How can a small protein grip a greasy surface that is studded with charges? The site on this target, a nucleotidyltransferase domain-containing protein from a Deltaproteobacteria bacterium, is mostly helical and mixes hydrophobic side chains with acids and arginines. Covering nonpolar surface is generally favorable, while taking water away from a charge has a cost.

Target sequence: MNRIKVYTATEEEKTEIQNKIRTLLKKERKIVFAFLHGSFLSDTPFRDIDIGILVEEISPSEYYNYEFELSEKIRSAINVPYDVDVKVINKAPLSFRFHVIRGRAIYSKDPELIDEYIISTARFYFDIQPLRRRYILEQD

Starting minibinder, 83 residues: MKALAERLAERFAEIAEPSEEADQIRARMNRAIEQMNGGPADKEILLPALREMAKVLSEDERQRFWDAFLDIMFAVAREEAQQ

Here is the predicted structure of the unmutated complex.
Amino acid sequence: MNRIKVYTATEEEKTEIQNKIRTLLKKERKIVFAFLHGSFLSDTPFRDIDIGILVEEISPSEYYNYEFELSEKIRSAINVPYDVDVKVINKAPLSFRFHVIRGRAIYSKDPELIDEYIISTARFYFDIQPLRRRYILEQD
Amino acid sequence: MKALAERLAERFAEIAEPSEEADQIRARMNRAIEQMNGGPADKEILLPALREMAKVLSEDERQRFWDAFLDIMFAVAREEAQQ
Repeated sequence: MNRIKVYTATEEEKTEIQNKIRTLLKKERKIVFAFLHGSFLSDTPFRDIDIGILVEEISPSEYYNYEFELSEKIRSAINVPYDVDVKVINKAPLSFRFHVIRGRAIYSKDPELIDEYIISTARFYFDIQPLRRRYILEQD
Repeated sequence: MKALAERLAERFAEIAEPSEEADQIRARMNRAIEQMNGGPADKEILLPALREMAKVLSEDERQRFWDAFLDIMFAVAREEAQQ
């Protein structure tokens, strides 16, 4: 059985899809905030809709089931031919968390929570990078 | 850190709709930049200013601000790697 096909959509179609996702995410009590990421956000063809979520009151052993059930719920609600891929980011590797924050914030219980997450994730990511030259920024 | 802060202040001025609150936040950021000396305390100076800037922005402005923040962090990292 088959294949993953690439898709395109107009900006209007993408906006309507995002609004439907946002409406559904607002009803999910355990989601703290969510980002869209991946190629759905760009002008290029895409395979699926990638959503990173930070959750509370869910044990790590239950993340896979929650991801699967929410992905299917969202796909059914937006009724499109392409997949929805929800990933819980609470214990994801730093590089993946950084990739997610480069996307688009689509839901948060409180805007300040997402701001702090962006700041914290970026700080850790760039503080560890050997390419970051702290001394250059500190020299006259 | 100082170069990052300077670039962010410029982008904030481009992104934020003019207001007395936005002007006051920009002024505080500029004063904070003057206090930066390249030491470890620079992060403690910058972080409160980032929070103030984000809080005054609309949802669309805030998205553009954080995109710019991350783009500038990459640009600074690339410039450091080329030296």

All structures and outcomes here are computed rather than measured, so real binding may differ.

At the start, the binder's fourth helix lays W66, F69, L70, M73, F74 and A77 across a target surface that includes I101, I118, I119, A122 and F126. Binder residues K43, R51, K55 and R62 form salt bridges with target D127, E116, E112 and D115, respectively. Mutations are always in the binder, and each variant is made from and compared with the template, the best design so far.

What happens with L70->V and M73->E, both in helix 4?

Result: The pair is predicted to be strongly deleterious. The shorter V70 still touches target R102 but trades I101 for F98, while E73 lies against target F126 as methionine does. A carboxylate beside a nonpolar ring may be costly, and valine suits helices less well than leucine, but the two effects cannot be separated.

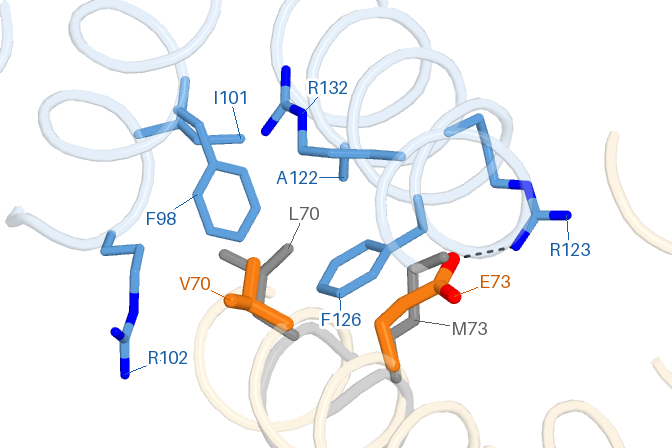
L70->V and M73->E near target F98, I101, R102 and F126, with old side chains gray, new ones orange and target residues blue. Only one of the repeated predictions is pictured each time, with dashes for its possible hydrogen bonds; the text counts only contacts that most of the models share.

What does E80->D do, near the end of helix 4?

Result: It is predicted to be neutral. E80 only grazes target R132 and the shorter aspartate has no lasting contact, so there seems little to lose.

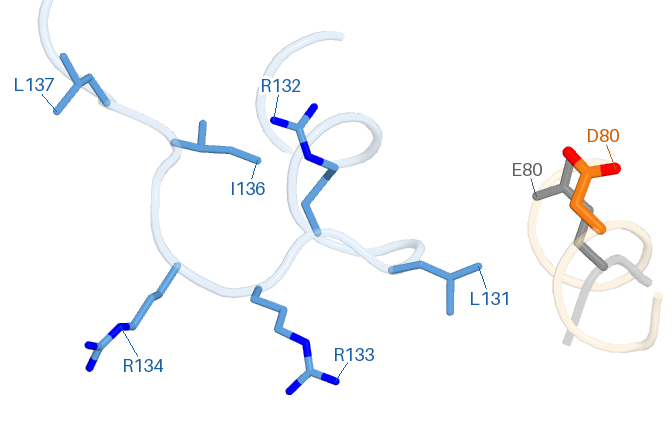
E80->D near target R132 and R133.

How does K43->Q in helix 3 fare?

Result: This mutation is predicted to be beneficial, and the variant becomes the template. Lysine's salt bridge to target D127 gives way to a hydrogen bond from the uncharged glutamine to target R123, and the binder shifts its position. One possible reason is that a positive charge fits poorly so close to R123.

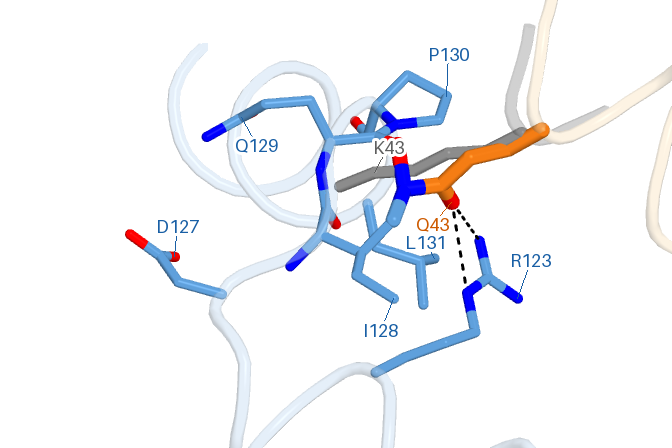
K43->Q near target R123 and D127.

What about R51->K in helix 3 with D67->W in helix 4?

Result: Together they are predicted to be neutral. Position 51 gives up its salt bridge to target E116 and rests on I119. Where D67 hardly reaches the target, W67 hydrogen-bonds to the backbone of target R102 and G103 and lies against G103 and R104. Binder D71 loses its salt bridge to target R102. Gains and losses may cancel, and neither mutation is kept.

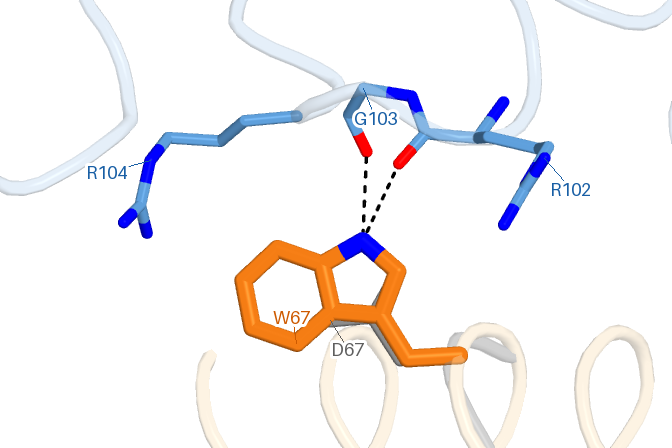
D67->W beside target R102, G103 and R104.

What follows from R62->F in helix 4?

Result: The change is predicted to be strongly deleterious. Phenylalanine cannot replace arginine's salt bridge to target D115, which may explain the loss. The variant cannot be placed reliably on the target, so its contacts are unknown.

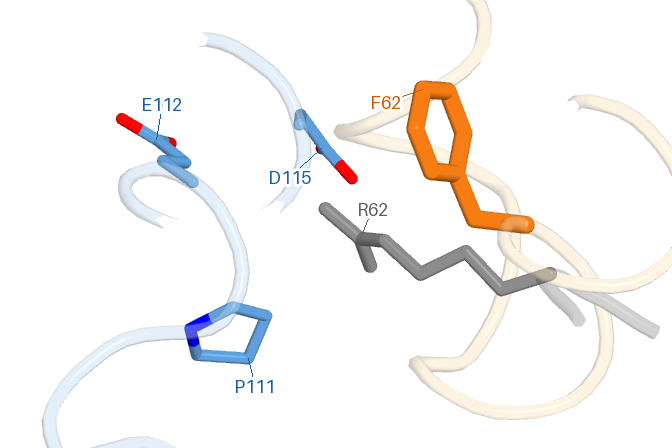
R62->F near target E112 and D115, with the variant laid onto the template's pose.

What does Q43->G do?

Result: It is predicted to be neutral, and Q43 stays. Glycine loses the hydrogen bond to target R123 at no evident cost. This suggests that the earlier gain comes more from removing lysine than from any bond glutamine makes.

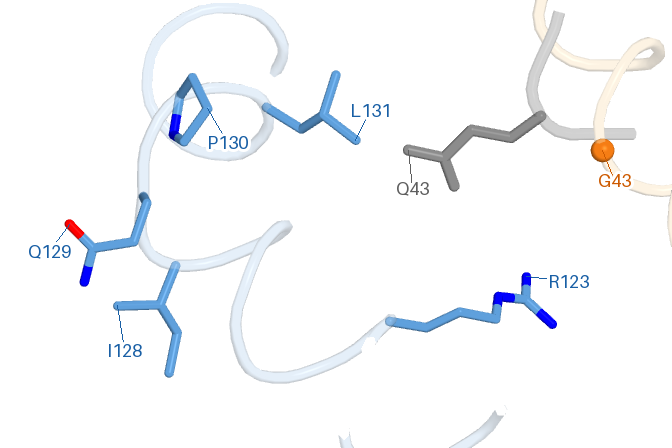
Q43->G near target R123.

How does R62->K fare?

Result: This mutation is predicted to be strongly deleterious. Lysine keeps the salt bridge to target D115 and also lies against it, so the contacts do not explain the loss. Arginine's flat guanidinium group may offer a reach or hydrogen-bond geometry that lysine cannot match.

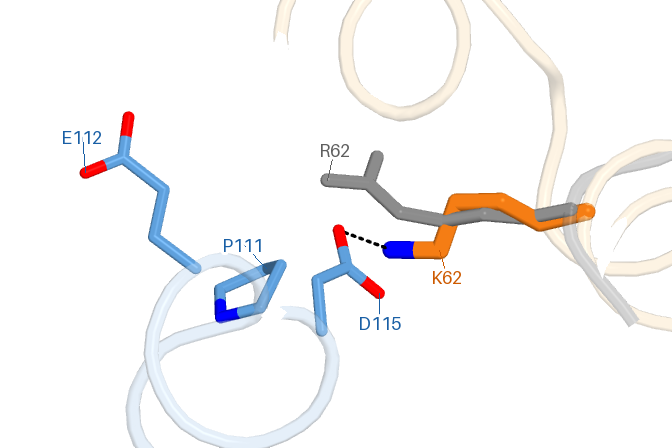
R62->K near target D115.

What happens with M73->Y?

Result: Tyrosine here is predicted to be deleterious. It touches target A122 and F126, as methionine does in the template, but the binder moves. The rigid ring may fit this space less well than a flexible chain.

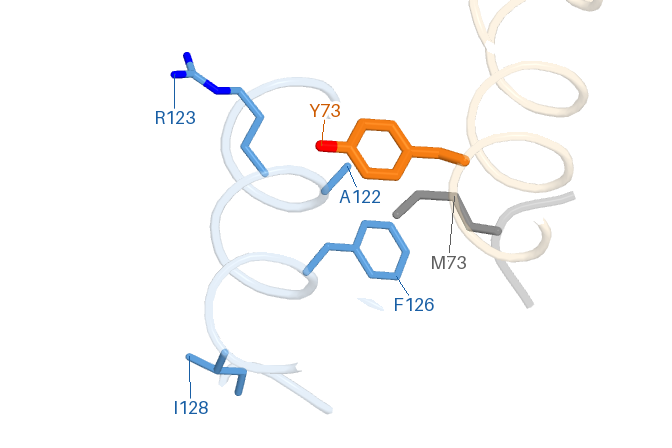
M73->Y beside target A122 and F126.

And Q63->E with M73->G, both in helix 4?

Result: The combination is predicted to be strongly deleterious. Q63 hydrogen-bonds to the backbone of target G103 and A105, whereas E63, lacking the amide donor, forms a salt bridge with target R104. G73 scarcely reaches target F126, and binder F74 and A77 lose that ring too, although binder E44 gains a salt bridge to target R123. Uncovering F126 is a plausible cause, but either mutation could contribute.

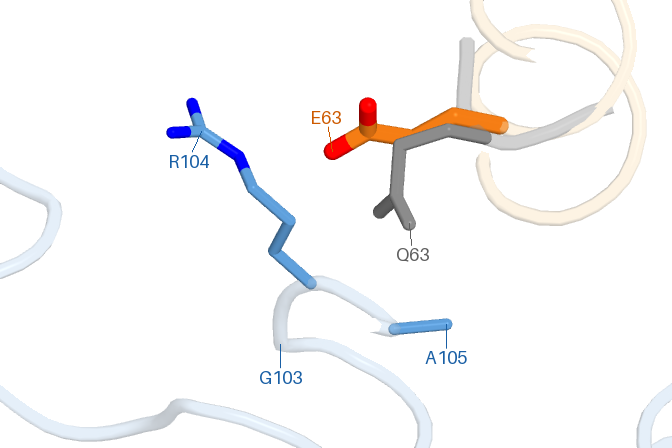
Q63->E beside target G103, R104 and A105.

What is the effect of F74->N in helix 4?

Result: The effect is predicted to be neutral, and F74 stays. Asparagine only brushes target F126, where phenylalanine rests against it, and binder M73 loses target A122. This particular aromatic contact appears dispensable.

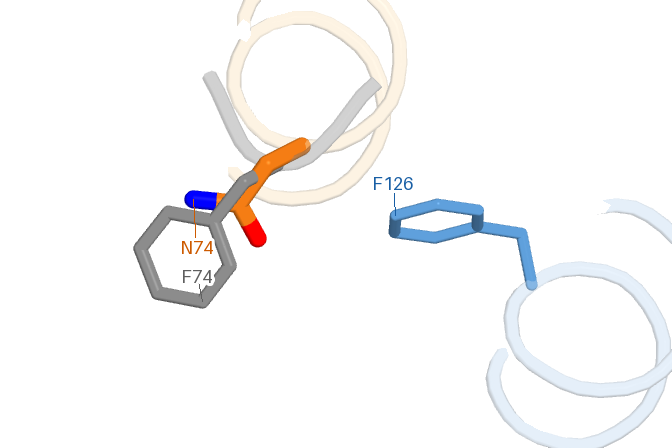
F74->N near target F126.

What about M1->F at the N-terminus with Q43->M?

Result: This variant is predicted to be deleterious. Neither residue at position 1 holds a target contact. M43 lies against target R123 without glutamine's hydrogen bond, binder E44 gains a salt bridge to R123, and binder M73 loses target A122. Since glycine is tolerated at 43, the missing hydrogen bond alone is an unlikely cause, and the blame remains unassigned.

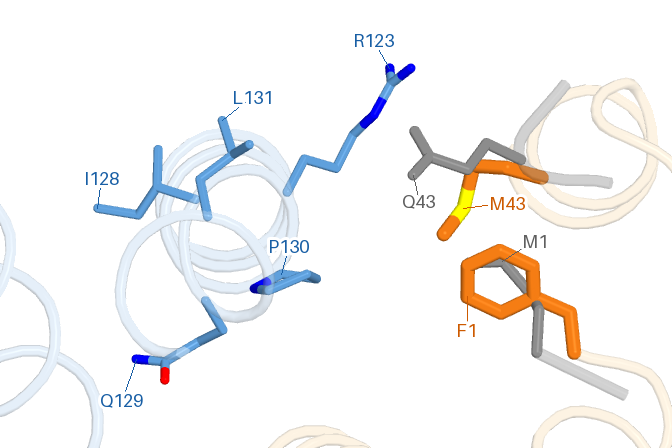
Q43->M and M1->F, with target R123 and I128 to L131.

How does F69->N in helix 4 turn out?

Result: It is predicted to be strongly deleterious. F69 covers target I118 and A122, while asparagine makes no lasting contact. The binder shifts, losing its K55 salt bridge to target E112 and its F74 contact with target F126. Binder Q43 switches from target R123 to D127, and binder E44 and R51 pick up target R123 and I119, respectively. These gains apparently cannot replace the buried ring.

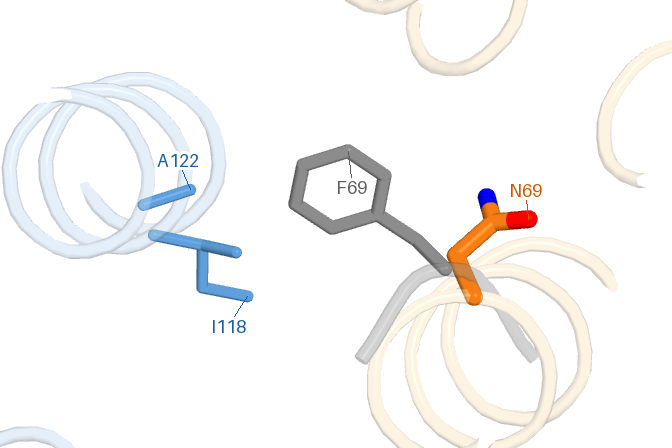
F69->N near target I118 and A122.

What follows from L47->W in helix 3 with R62->I?

Result: The two together are predicted to be strongly deleterious. W47 leans on target R123 as leucine does, while I62 loses the salt bridge and hardly reaches target D115. The other mutations at 62 make this the likelier cause, though W47 is not tested alone.

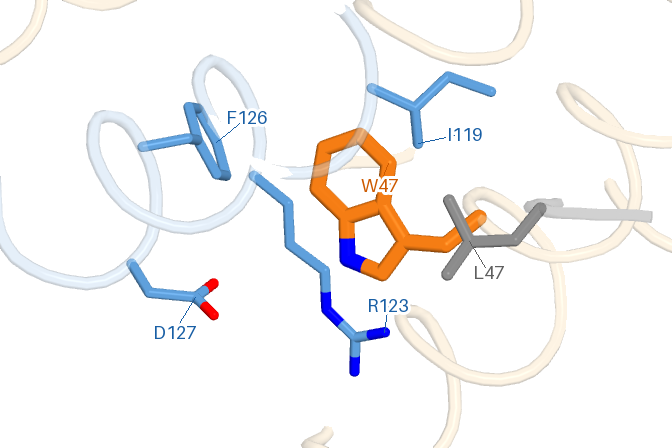
L47->W near target I119, R123 and F126.

What do N37->D in a loop and E59->A in helix 4 do?

Result: They are predicted to be neutral and are not kept. Neither position engages the target steadily, before or after.

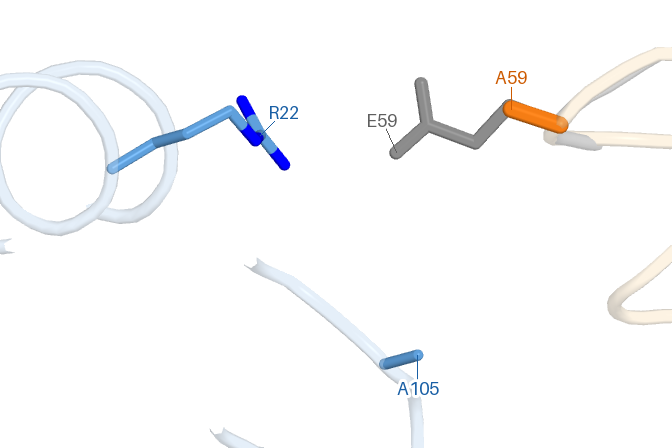
E59->A, with target R22 and A105.

What happens with M29->L in helix 2 and D67->K?

Result: The pair is predicted to be beneficial, and both mutations enter the template. Position 29 has no lasting target contact in either form, and K67, like D67, only skims target R102. Elsewhere, binder M1 and L4 settle on target F126, binder Q43 moves its hydrogen bond from target R123 to D127, and binder K55 loses target E112. The mutated residues' own contacts do not explain the gain. It may come from a subtle repacking of the binder, and neither mutation can be credited alone.

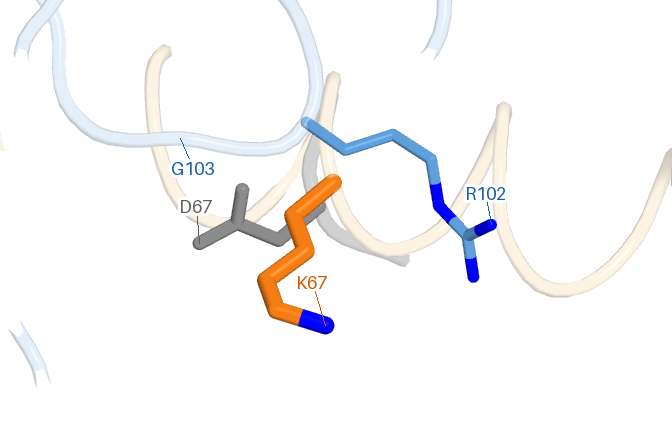
D67->K near target R102 and G103.

How does E80->D fare in this template?

Result: It is again predicted to be neutral. E80 now has no steady partner and D80 merely grazes target R133, as suits a position on the fringe of the interface.

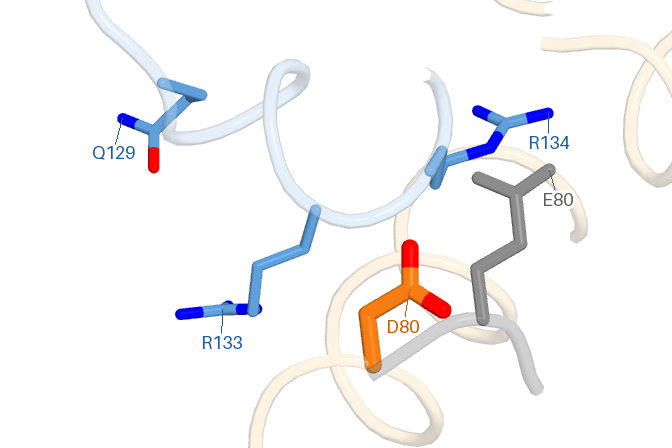
E80->D near target Q129, R133 and R134.

What is the effect of F69->Y?

Result: The added hydroxyl is predicted to be deleterious. Y69 keeps target I118 but loses A122. Binder M1 and L4 leave target F126, and binder Q43 loses its bond to target D127, although binder K55 regains target E112 and binder L70 reaches target I118. The polar tip probably suits this nonpolar patch poorly.

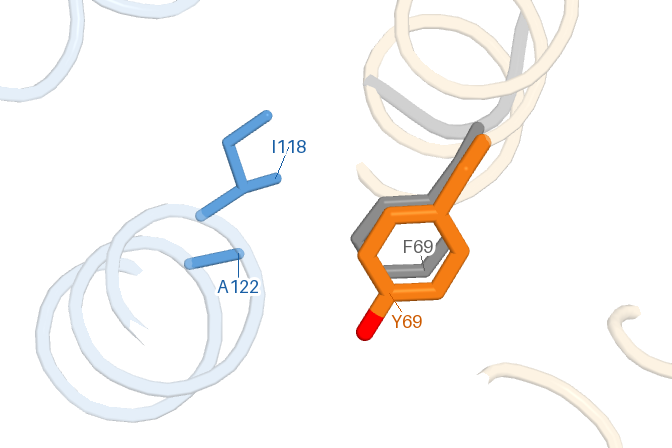
F69->Y beside target I118 and A122.

The best design carries M29->L, K43->Q and D67->K. Together they are predicted to be strongly beneficial relative to the start, and the interface is modelled with confidence.

Final sequence: MKALAERLAERFAEIAEPSEEADQIRARLNRAIEQMNGGPADQEILLPALREMAKVLSEDERQRFWKAFLDIMFAVAREEAQQ

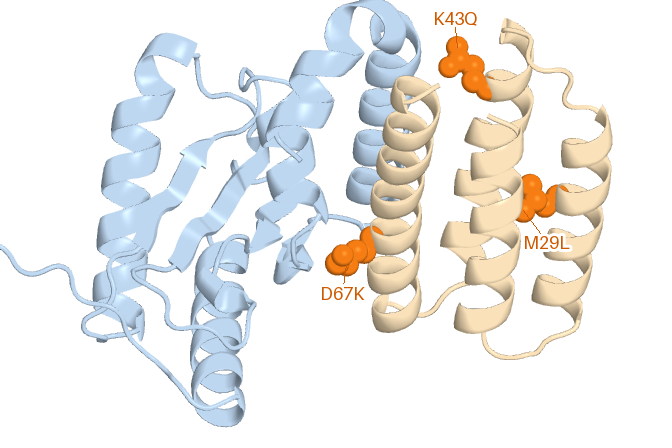
The final complex, with the target pale blue, the binder pale orange and side chains that differ from the start as orange spheres.

What does this target want from a binder? The predictions most clearly favor three residues in helix 4: arginine at 62 against target D115, phenylalanine at 69 on target I118 and A122, and a flexible, nonpolar methionine at 73 beside target F126. In the final model, binder W66 also spans target D115, I118 and I119, L70 covers target F98, I101 and R102, and Q63 bonds to the backbone of target A105, though none is tested alone. Helix 3 adds L47 and L50 on target I119, while binder E44, R51 and D71 pair with target R123, E116 and R102, respectively.

At binder position 43 the predictions favor glutamine or glycine over lysine, and they tolerate the changes tried at 37, 59, 74 and 80. They argue against replacing R62, even with lysine, against adding polarity at 69, and against tyrosine, and possibly glutamate or glycine, at 73.